How could a small binder grip a surface that mixed exposed aromatic rings with both kinds of charge? The site on sex-regulated protein janus-B, from the obscura group, posed this problem: its helical face set tyrosines and a valine among acidic and basic side chains, with loops and strands alongside. The binder was a nanobody, numbered here sequentially along its chain rather than by an antibody scheme. All structures and effects on binding were computed, not measured.

Target sequence: MKILNYFSSIGQCAKPILRTYTSPAADLLKLPRVDIKEGKLRYLLLSVYIHGETKHARTVVRGWNTDSHDDIYYKNVRAMEKLGLCTKCLGGGKMDNDESARKIKIHGSCKTFGAANHHKTKEILLSSSKYKNFNITVKK

Starting nanobody: QVQLVESGGGLVQAEGSLRLSCLVSGDTFSSAVLGWYRQAPGKQREFVARIFSKGKTYYADSVRGRFTISKDNSKKTLYLQMGSLQPEDTAVYYCRLEHRIDYWGQGTQVTVSS

Backbone model:
Amino acid sequence: MKILNYFSSIGQCAKPILRTYTSPAADLLKLPRVDIKEGKLRYLLLSVYIHGETKHARTVVRGWNTDSHDDIYYKNVRAMEKLGLCTKCLGGGKMDNDESARKIKIHGSCKTFGAANHHKTKEILLSSSKYKNFNITVKK
Amino acid sequence: QVQLVESGGGLVQAEGSLRLSCLVSGDTFSSAVLGWYRQAPGKQREFVARIFSKGKTYYADSVRGRFTISKDNSKKTLYLQMGSLQPEDTAVYYCRLEHRIDYWGQGTQVTVSS
Repeated sequence: MKILNYFSSIGQCAKPILRTYTSPAADLLKLPRVDIKEGKLRYLLLSVYIHGETKHARTVVRGWNTDSHDDIYYKNVRAMEKLGLCTKCLGGGKMDNDESARKIKIHGSCKTFGAANHHKTKEILLSSSKYKNFNITVKK
Repeated sequence: QVQLVESGGGLVQAEGSLRLSCLVSGDTFSSAVLGWYRQAPGKQREFVARIFSKGKTYYADSVRGRFTISKDNSKKTLYLQMGSLQPEDTAVYYCRLEHRIDYWGQGTQVTVSS
């Protein structure tokens, strides 16, 4: 299986992929809106888009237990750039994700990028099938 | 206000080397995420390399092993050492500073002749 170079429209990110290819637009639509672990974690709110085309950005929530928000940014940006997608960090914070109690507490901030809009994060979590029935609270 | 000024671009032969510099004003340099991007004529801007505030680096697959990103906090300068240059590396190279606000430089041209 071998696919030629592909370019999206002018002003957007395009990456030649010599082995297999999906379009950046298709990959953007396939991104999970939420990918977080259970327990006490750090999280980032990320805007993912095709370079130069922020009007169709997809906002996603990513997080796990780590000592630094930079780890979360690094892993996710690397994954997105491999797909030909840009990432802008919209801030971060912390979560206490107790899946057995179906409760999430969202709070805090990210040192590098500041506090995310935690109410937007709650909205995204509640839109997902896994977390739609959780009691999700935002602390300042 | 943060300003980023790239330098070190130019014309170089294939297999040659260049070092790009990006001088950054302001106080956020050491705590920011810094990166290089490039844009070839008729193509979209693409990621090249990134360095996090504590020094971890990340590279696009197309440049891994050939390019090295580094920084000097005391000089507030970001570097891109480019080796084994090929004609497809021809582009305008931009530095980016990410903190609470993103800043971009105006770019420096790199042209690799065959």

At the start, the binder's CDR2 loop covered the helix, with Phe52 against target Asp70, Tyr73 and Tyr74, and Arg50 in a salt bridge with target Glu81. In CDR3, Glu98 hydrogen-bonded to target Tyr73.

Under the first mutation, isoleucine in place of His99 in CDR3, predicted binding was worse. The histidine had only grazed target Thr112 and Phe113. The mutant could not be placed reliably, so contacts offered no explanation.

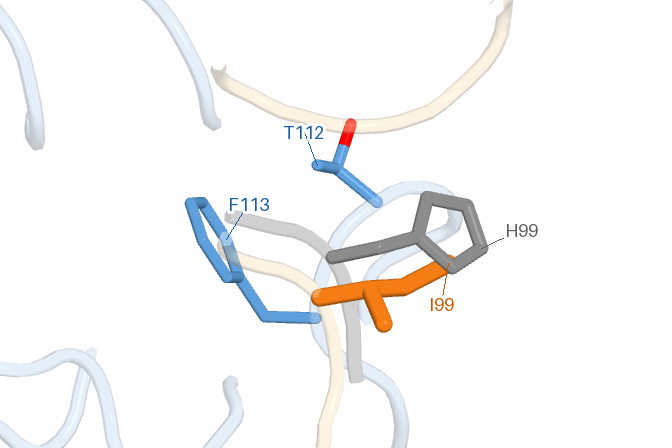
Isoleucine in place of His99 near target Thr112 and Phe113, with the old side chain gray, the new one orange and target residues blue. Each close-up shows one of several predicted models, with close polar atoms joined by dashes; a bond that most other predictions lack is treated as absent in the text.

Glutamate in place of Arg50, with tyrosine in place of Phe52, seemed to diminish predicted affinity greatly. No dependable pose emerged. An acid facing target Glu81 might have been repelled, or the added hydroxyl might have fitted poorly among the target's tyrosines.

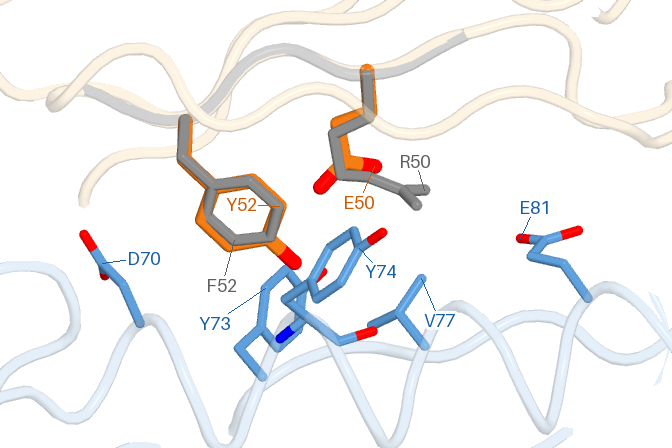
Glu50 and Tyr52, laid onto the earlier pose, with target Asp70, Tyr73, Tyr74, Val77 and Glu81.

Next came threonine in place of Ser53 and arginine in place of Lys56, both in CDR2: predicted binding improved greatly. Ser53 had hardly reached target Asp70, whereas Thr53 hydrogen-bonded to it through backbone and side chain. Lys56 had rested on target Tyr74; Arg56 kept that contact and added salt bridges to Asp70 and Asp71, plausibly because its broad guanidinium could span neighbouring carboxylates. The pose shifted, bringing binder Phe52 onto target Val77. The pair entered the working design together.

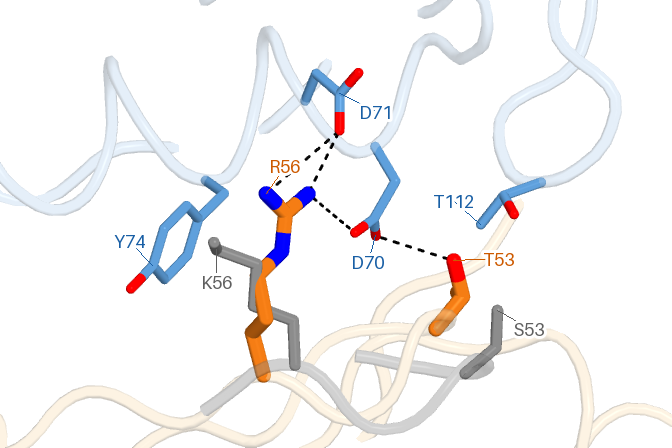
Thr53 and Arg56 with target Asp70, Asp71, Tyr74 and Thr112.

What proline in place of Ala32 and asparagine in place of Thr53 did, basically, was reduce predicted binding sharply. The pose became uncertain. Proline might have distorted CDR1, where Ala32 skimmed target Thr112, or asparagine might have spoiled the hydrogen bonds to target Asp70.

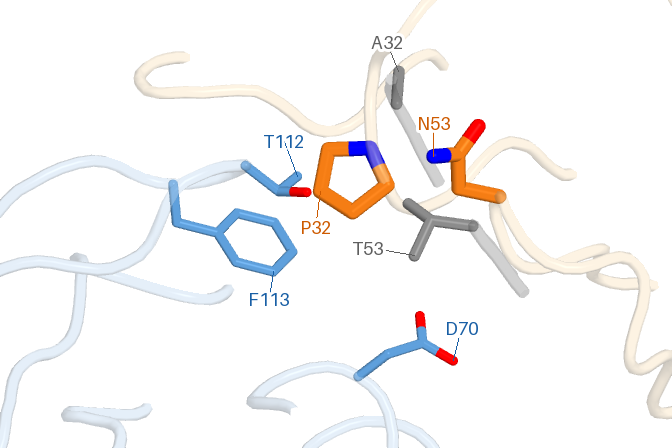
Pro32 and Asn53, laid onto the earlier pose, with target Asp70, Thr112 and Phe113.

After aspartate was put in place of Ser31 in CDR1, the predicted affinity was higher. Asp31 kept the serine's backbone hydrogen bond to target Thr112, added one from its side chain, and settled against Lys111 and Thr112. An acid probably suited this lysine-bearing loop, although no salt bridge appeared. Binder Arg100 lost a backbone hydrogen bond to Thr112, but Asp31 was carried forward.

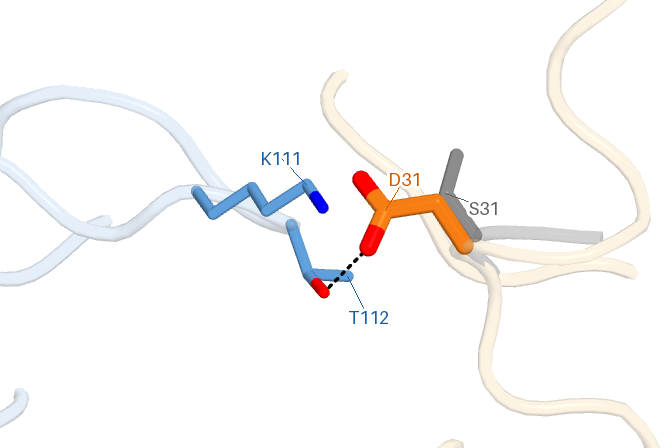
Aspartate in place of Ser31 beside target Lys111 and Thr112.

With glutamine in place of His99, the predicted affinity stayed about where it was. The histidine had by now been hydrogen-bonding to the backbone of target Thr112, while glutamine only brushed the loop. That bond apparently contributed little, and the working design kept His99.

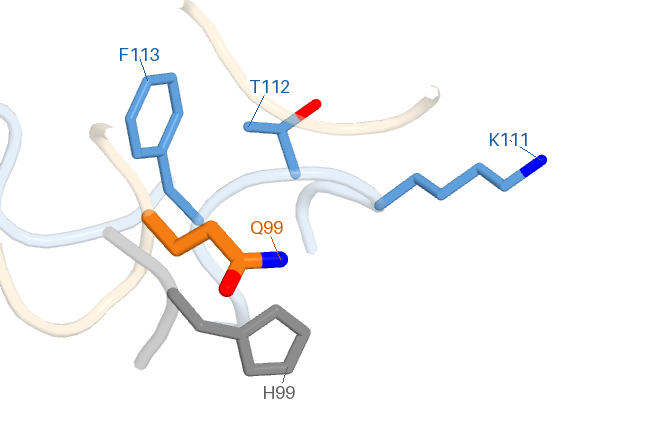
Glutamine in place of His99 near target Lys111, Thr112 and Phe113.

Under histidine in place of Thr53, methionine in place of Arg56 and tyrosine in place of His99, modelled binding was far worse. His53 retained a hydrogen bond to target Asp70, but not the backbone one. Met56 touched target Asp70 and Tyr74 without pairing charges, and Tyr99 touched target Thr112 without hydrogen-bonding. Weaker polar anchoring was a likely cause, though no single mutation could be blamed.

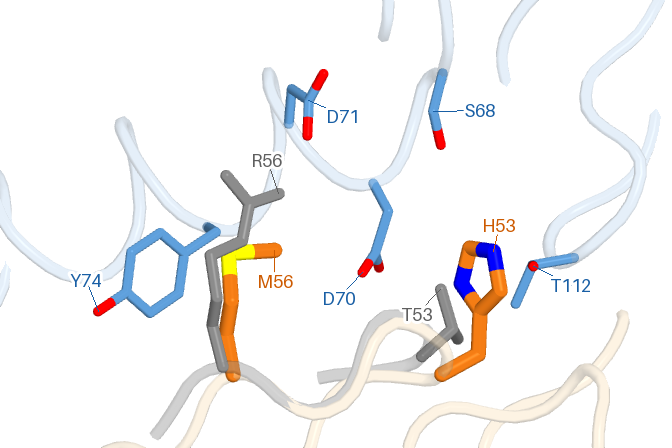
His53 and Met56 with target Ser68, Asp70, Asp71, Tyr74 and Thr112.

Serine in place of Arg56, with lysine in place of Arg100 in CDR3, seemed to cut predicted affinity severely. Ser56 still met target Tyr74 but formed no salt bridges, and Lys100 kept target Phe113 while losing Gly114. New backbone hydrogen bonds from CDR2 evidently did not compensate.

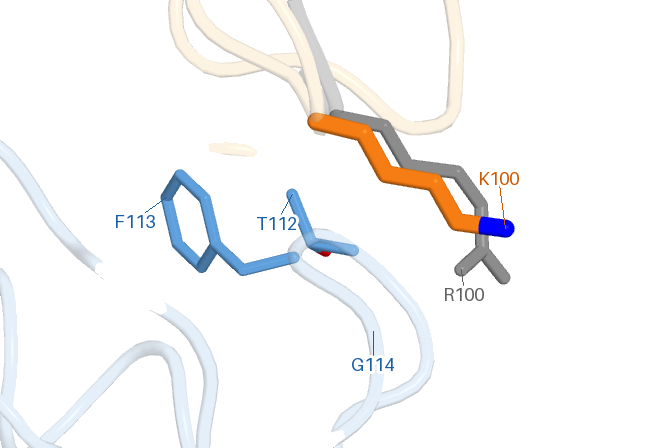
Lysine in place of Arg100, with the old binder laid onto the new pose, near target Thr112, Phe113 and Gly114.

The next mutant had methionine in place of Arg50, glutamine in place of His99 and asparagine in place of Ile101: predicted binding improved. Met50 stayed against target Val77 but gave up the salt bridge to Glu81 and a hydrogen bond to the Thr87 backbone. Binder Arg96 now bonded to that backbone, and binder Asp102 reached target Lys88. Gln99 lay against target Thr112, while position 101 made no lasting contact before or after. A nonpolar side chain may have suited the valine, but the credit could not be divided. All three joined the working design.

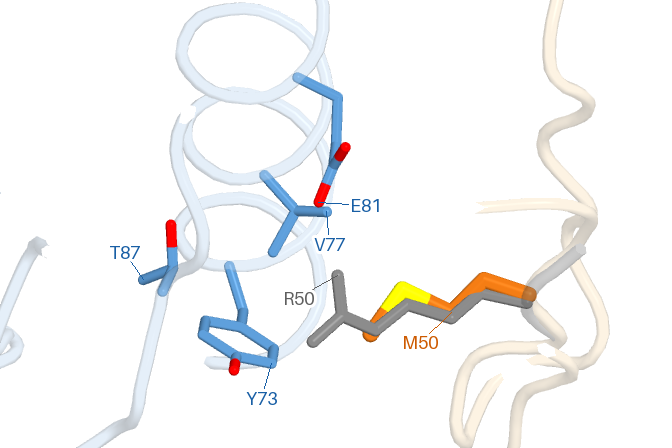
Methionine in place of Arg50 among target Tyr73, Val77, Glu81 and Thr87.

What glycine in place of Arg56 did was reduce predicted binding drastically. The salt bridges to target Asp70 and Asp71 vanished, as did the contact with Tyr74. Binder Phe52 also left target Val77, and Thr53 lost its backbone hydrogen bond. This lone mutation suggested that the arginine steadied the whole loop, although glycine's flexibility might have contributed.

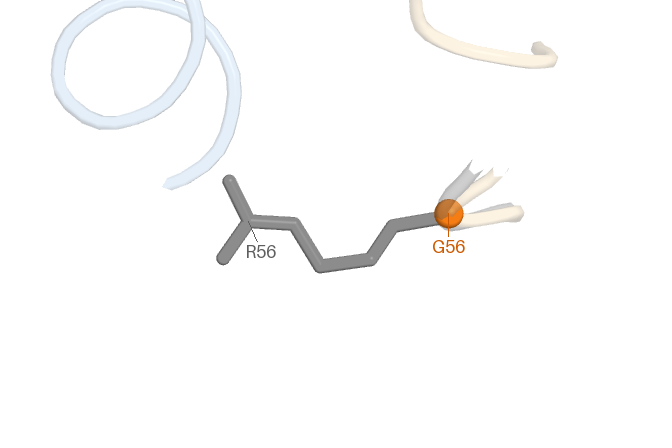
Glycine in place of Arg56, with the old binder laid onto the new pose and no target residue close enough to draw.

After glutamine was put in place of Tyr58 and tyrosine in place of Arg100, the computed affinity was much lower. The Tyr58 ring in CDR2 had lain against target Arg78 and Glu81; Gln58 touched Tyr74 and Arg78 instead. Tyr100 met target Phe113 and Gly114 more closely than the arginine had, but binder Phe52 and Thr53 again lost contacts. The ring at 58 may have helped seat CDR2.

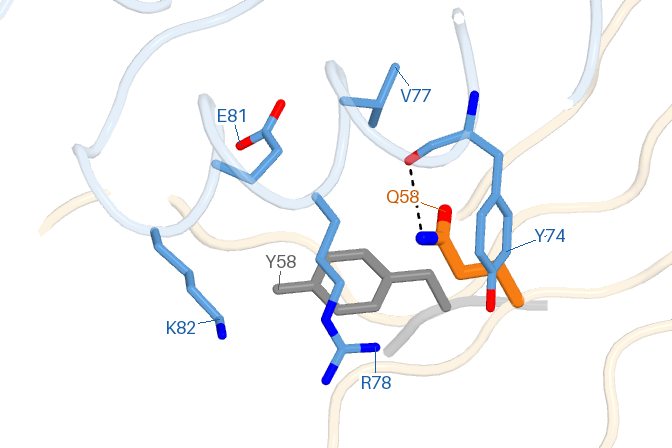
Glutamine in place of Tyr58 with target Tyr74, Val77, Arg78, Glu81 and Lys82.

With valine in place of Phe52 and tyrosine in place of Arg96 in CDR3, the predicted affinity fell steeply, and no trustworthy pose remained. Valine was probably too small to cover target Tyr73, Tyr74 and Val77, while tyrosine might not have reproduced the arginine's hydrogen bonds to target Tyr49 and Thr87.

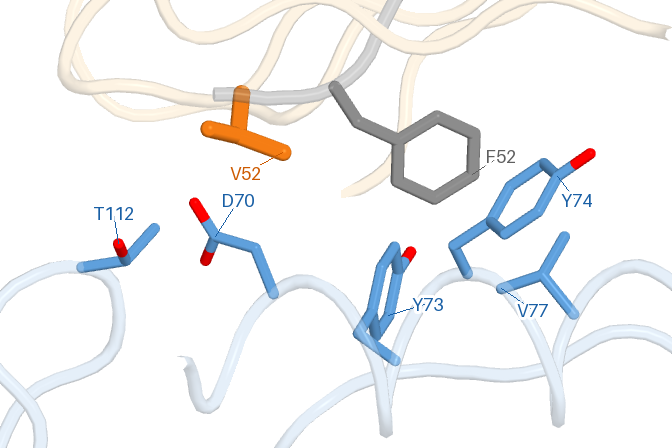
Valine in place of Phe52 with target Asp70, Tyr73, Tyr74, Val77 and Thr112.

Under serine in place of Thr53, tyrosine in place of Arg56 and glycine in place of Arg100, expected binding was far worse. The model could not settle on a pose. Arg100 had been peripheral, so disturbing the partners of target Asp70 and Asp71 seemed the likelier cause.

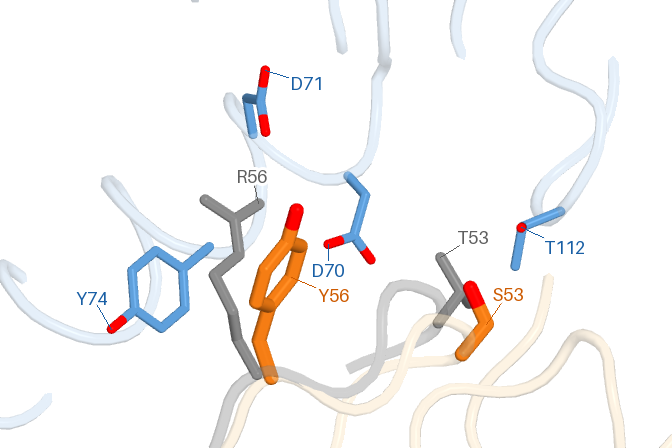
Ser53 and Tyr56, laid onto the earlier pose, with target Asp70, Asp71, Tyr74 and Thr112.

Isoleucine in place of Val33, asparagine in place of Tyr58 and arginine in place of Gln99 seemed to diminish predicted affinity markedly. Ile33 extended CDR1's reach from target Tyr73 to Thr112 and Phe113, and Asn58 hydrogen-bonded to target Arg78, while Arg99 scarcely met the target. However, the pose shifted, and binder Phe52 and Thr53 slipped as before. The new contacts apparently came at the expense of better ones.

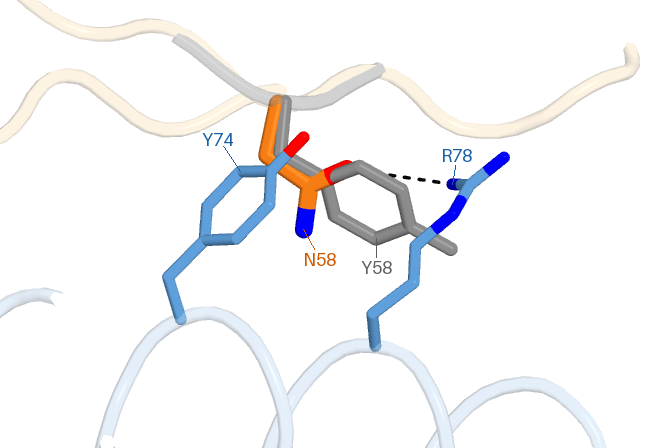
Asparagine in place of Tyr58, with the old binder laid onto the new pose, near target Tyr74 and Arg78.

Then came isoleucine in place of Thr57 in CDR2 and leucine in place of Arg100: predicted binding worsened greatly. Position 57 only grazed target Tyr74 either way, and Leu100 rested on target Phe113. These contacts did not explain the loss.

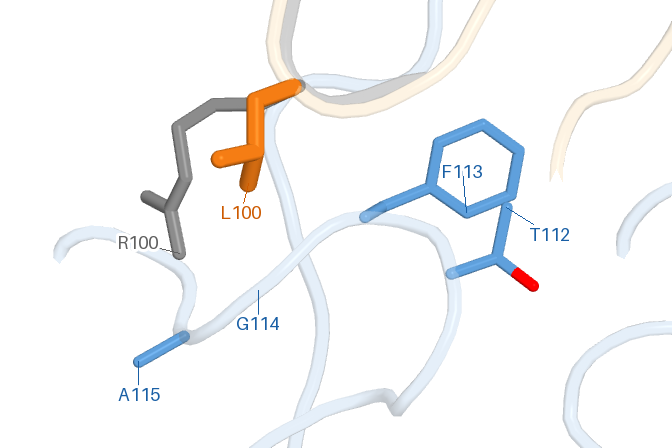
Leucine in place of Arg100 with target Thr112, Phe113, Gly114 and Ala115.

The best design overall carried Asp31, Met50, Thr53, Arg56, Gln99 and Asn101. It had a confidently modelled interface and was predicted to bind far better than the start.

Final nanobody: QVQLVESGGGLVQAEGSLRLSCLVSGDTFSDAVLGWYRQAPGKQREFVAMIFTKGRTYYADSVRGRFTISKDNSKKTLYLQMGSLQPEDTAVYYCRLEQRNDYWGQGTQVTVSS

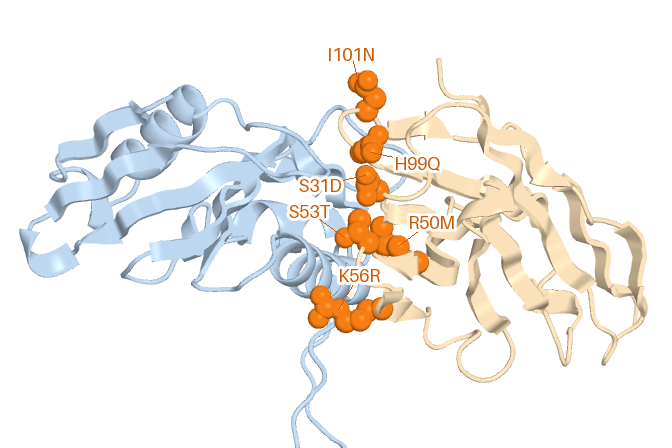
The final complex, with the target pale blue, the binder pale orange and side chains that differ from the start as orange spheres.

The predictions favored a binder anchored through CDR2, with arginine at 56 pairing with target Asp70 and Asp71, and threonine at 53 hydrogen-bonding to Asp70. Beside these, they favored phenylalanine at 52 over the target's tyrosines and Val77, and tyrosine at 58 against target Arg78 and Glu81, although those positions were only mutated in combination. An aspartate at 31 suited the target's Thr112 loop, methionine served at 50 without a salt bridge, and polar histidine or glutamine sufficed at 99.

The main thing to avoid was an uncharged residue at 56. Isoleucine at 99 also fared poorly, as did every combination that replaced Arg96 or Arg100, put an acid at 50, or gained peripheral contacts while loosening CDR2's hold on the helix.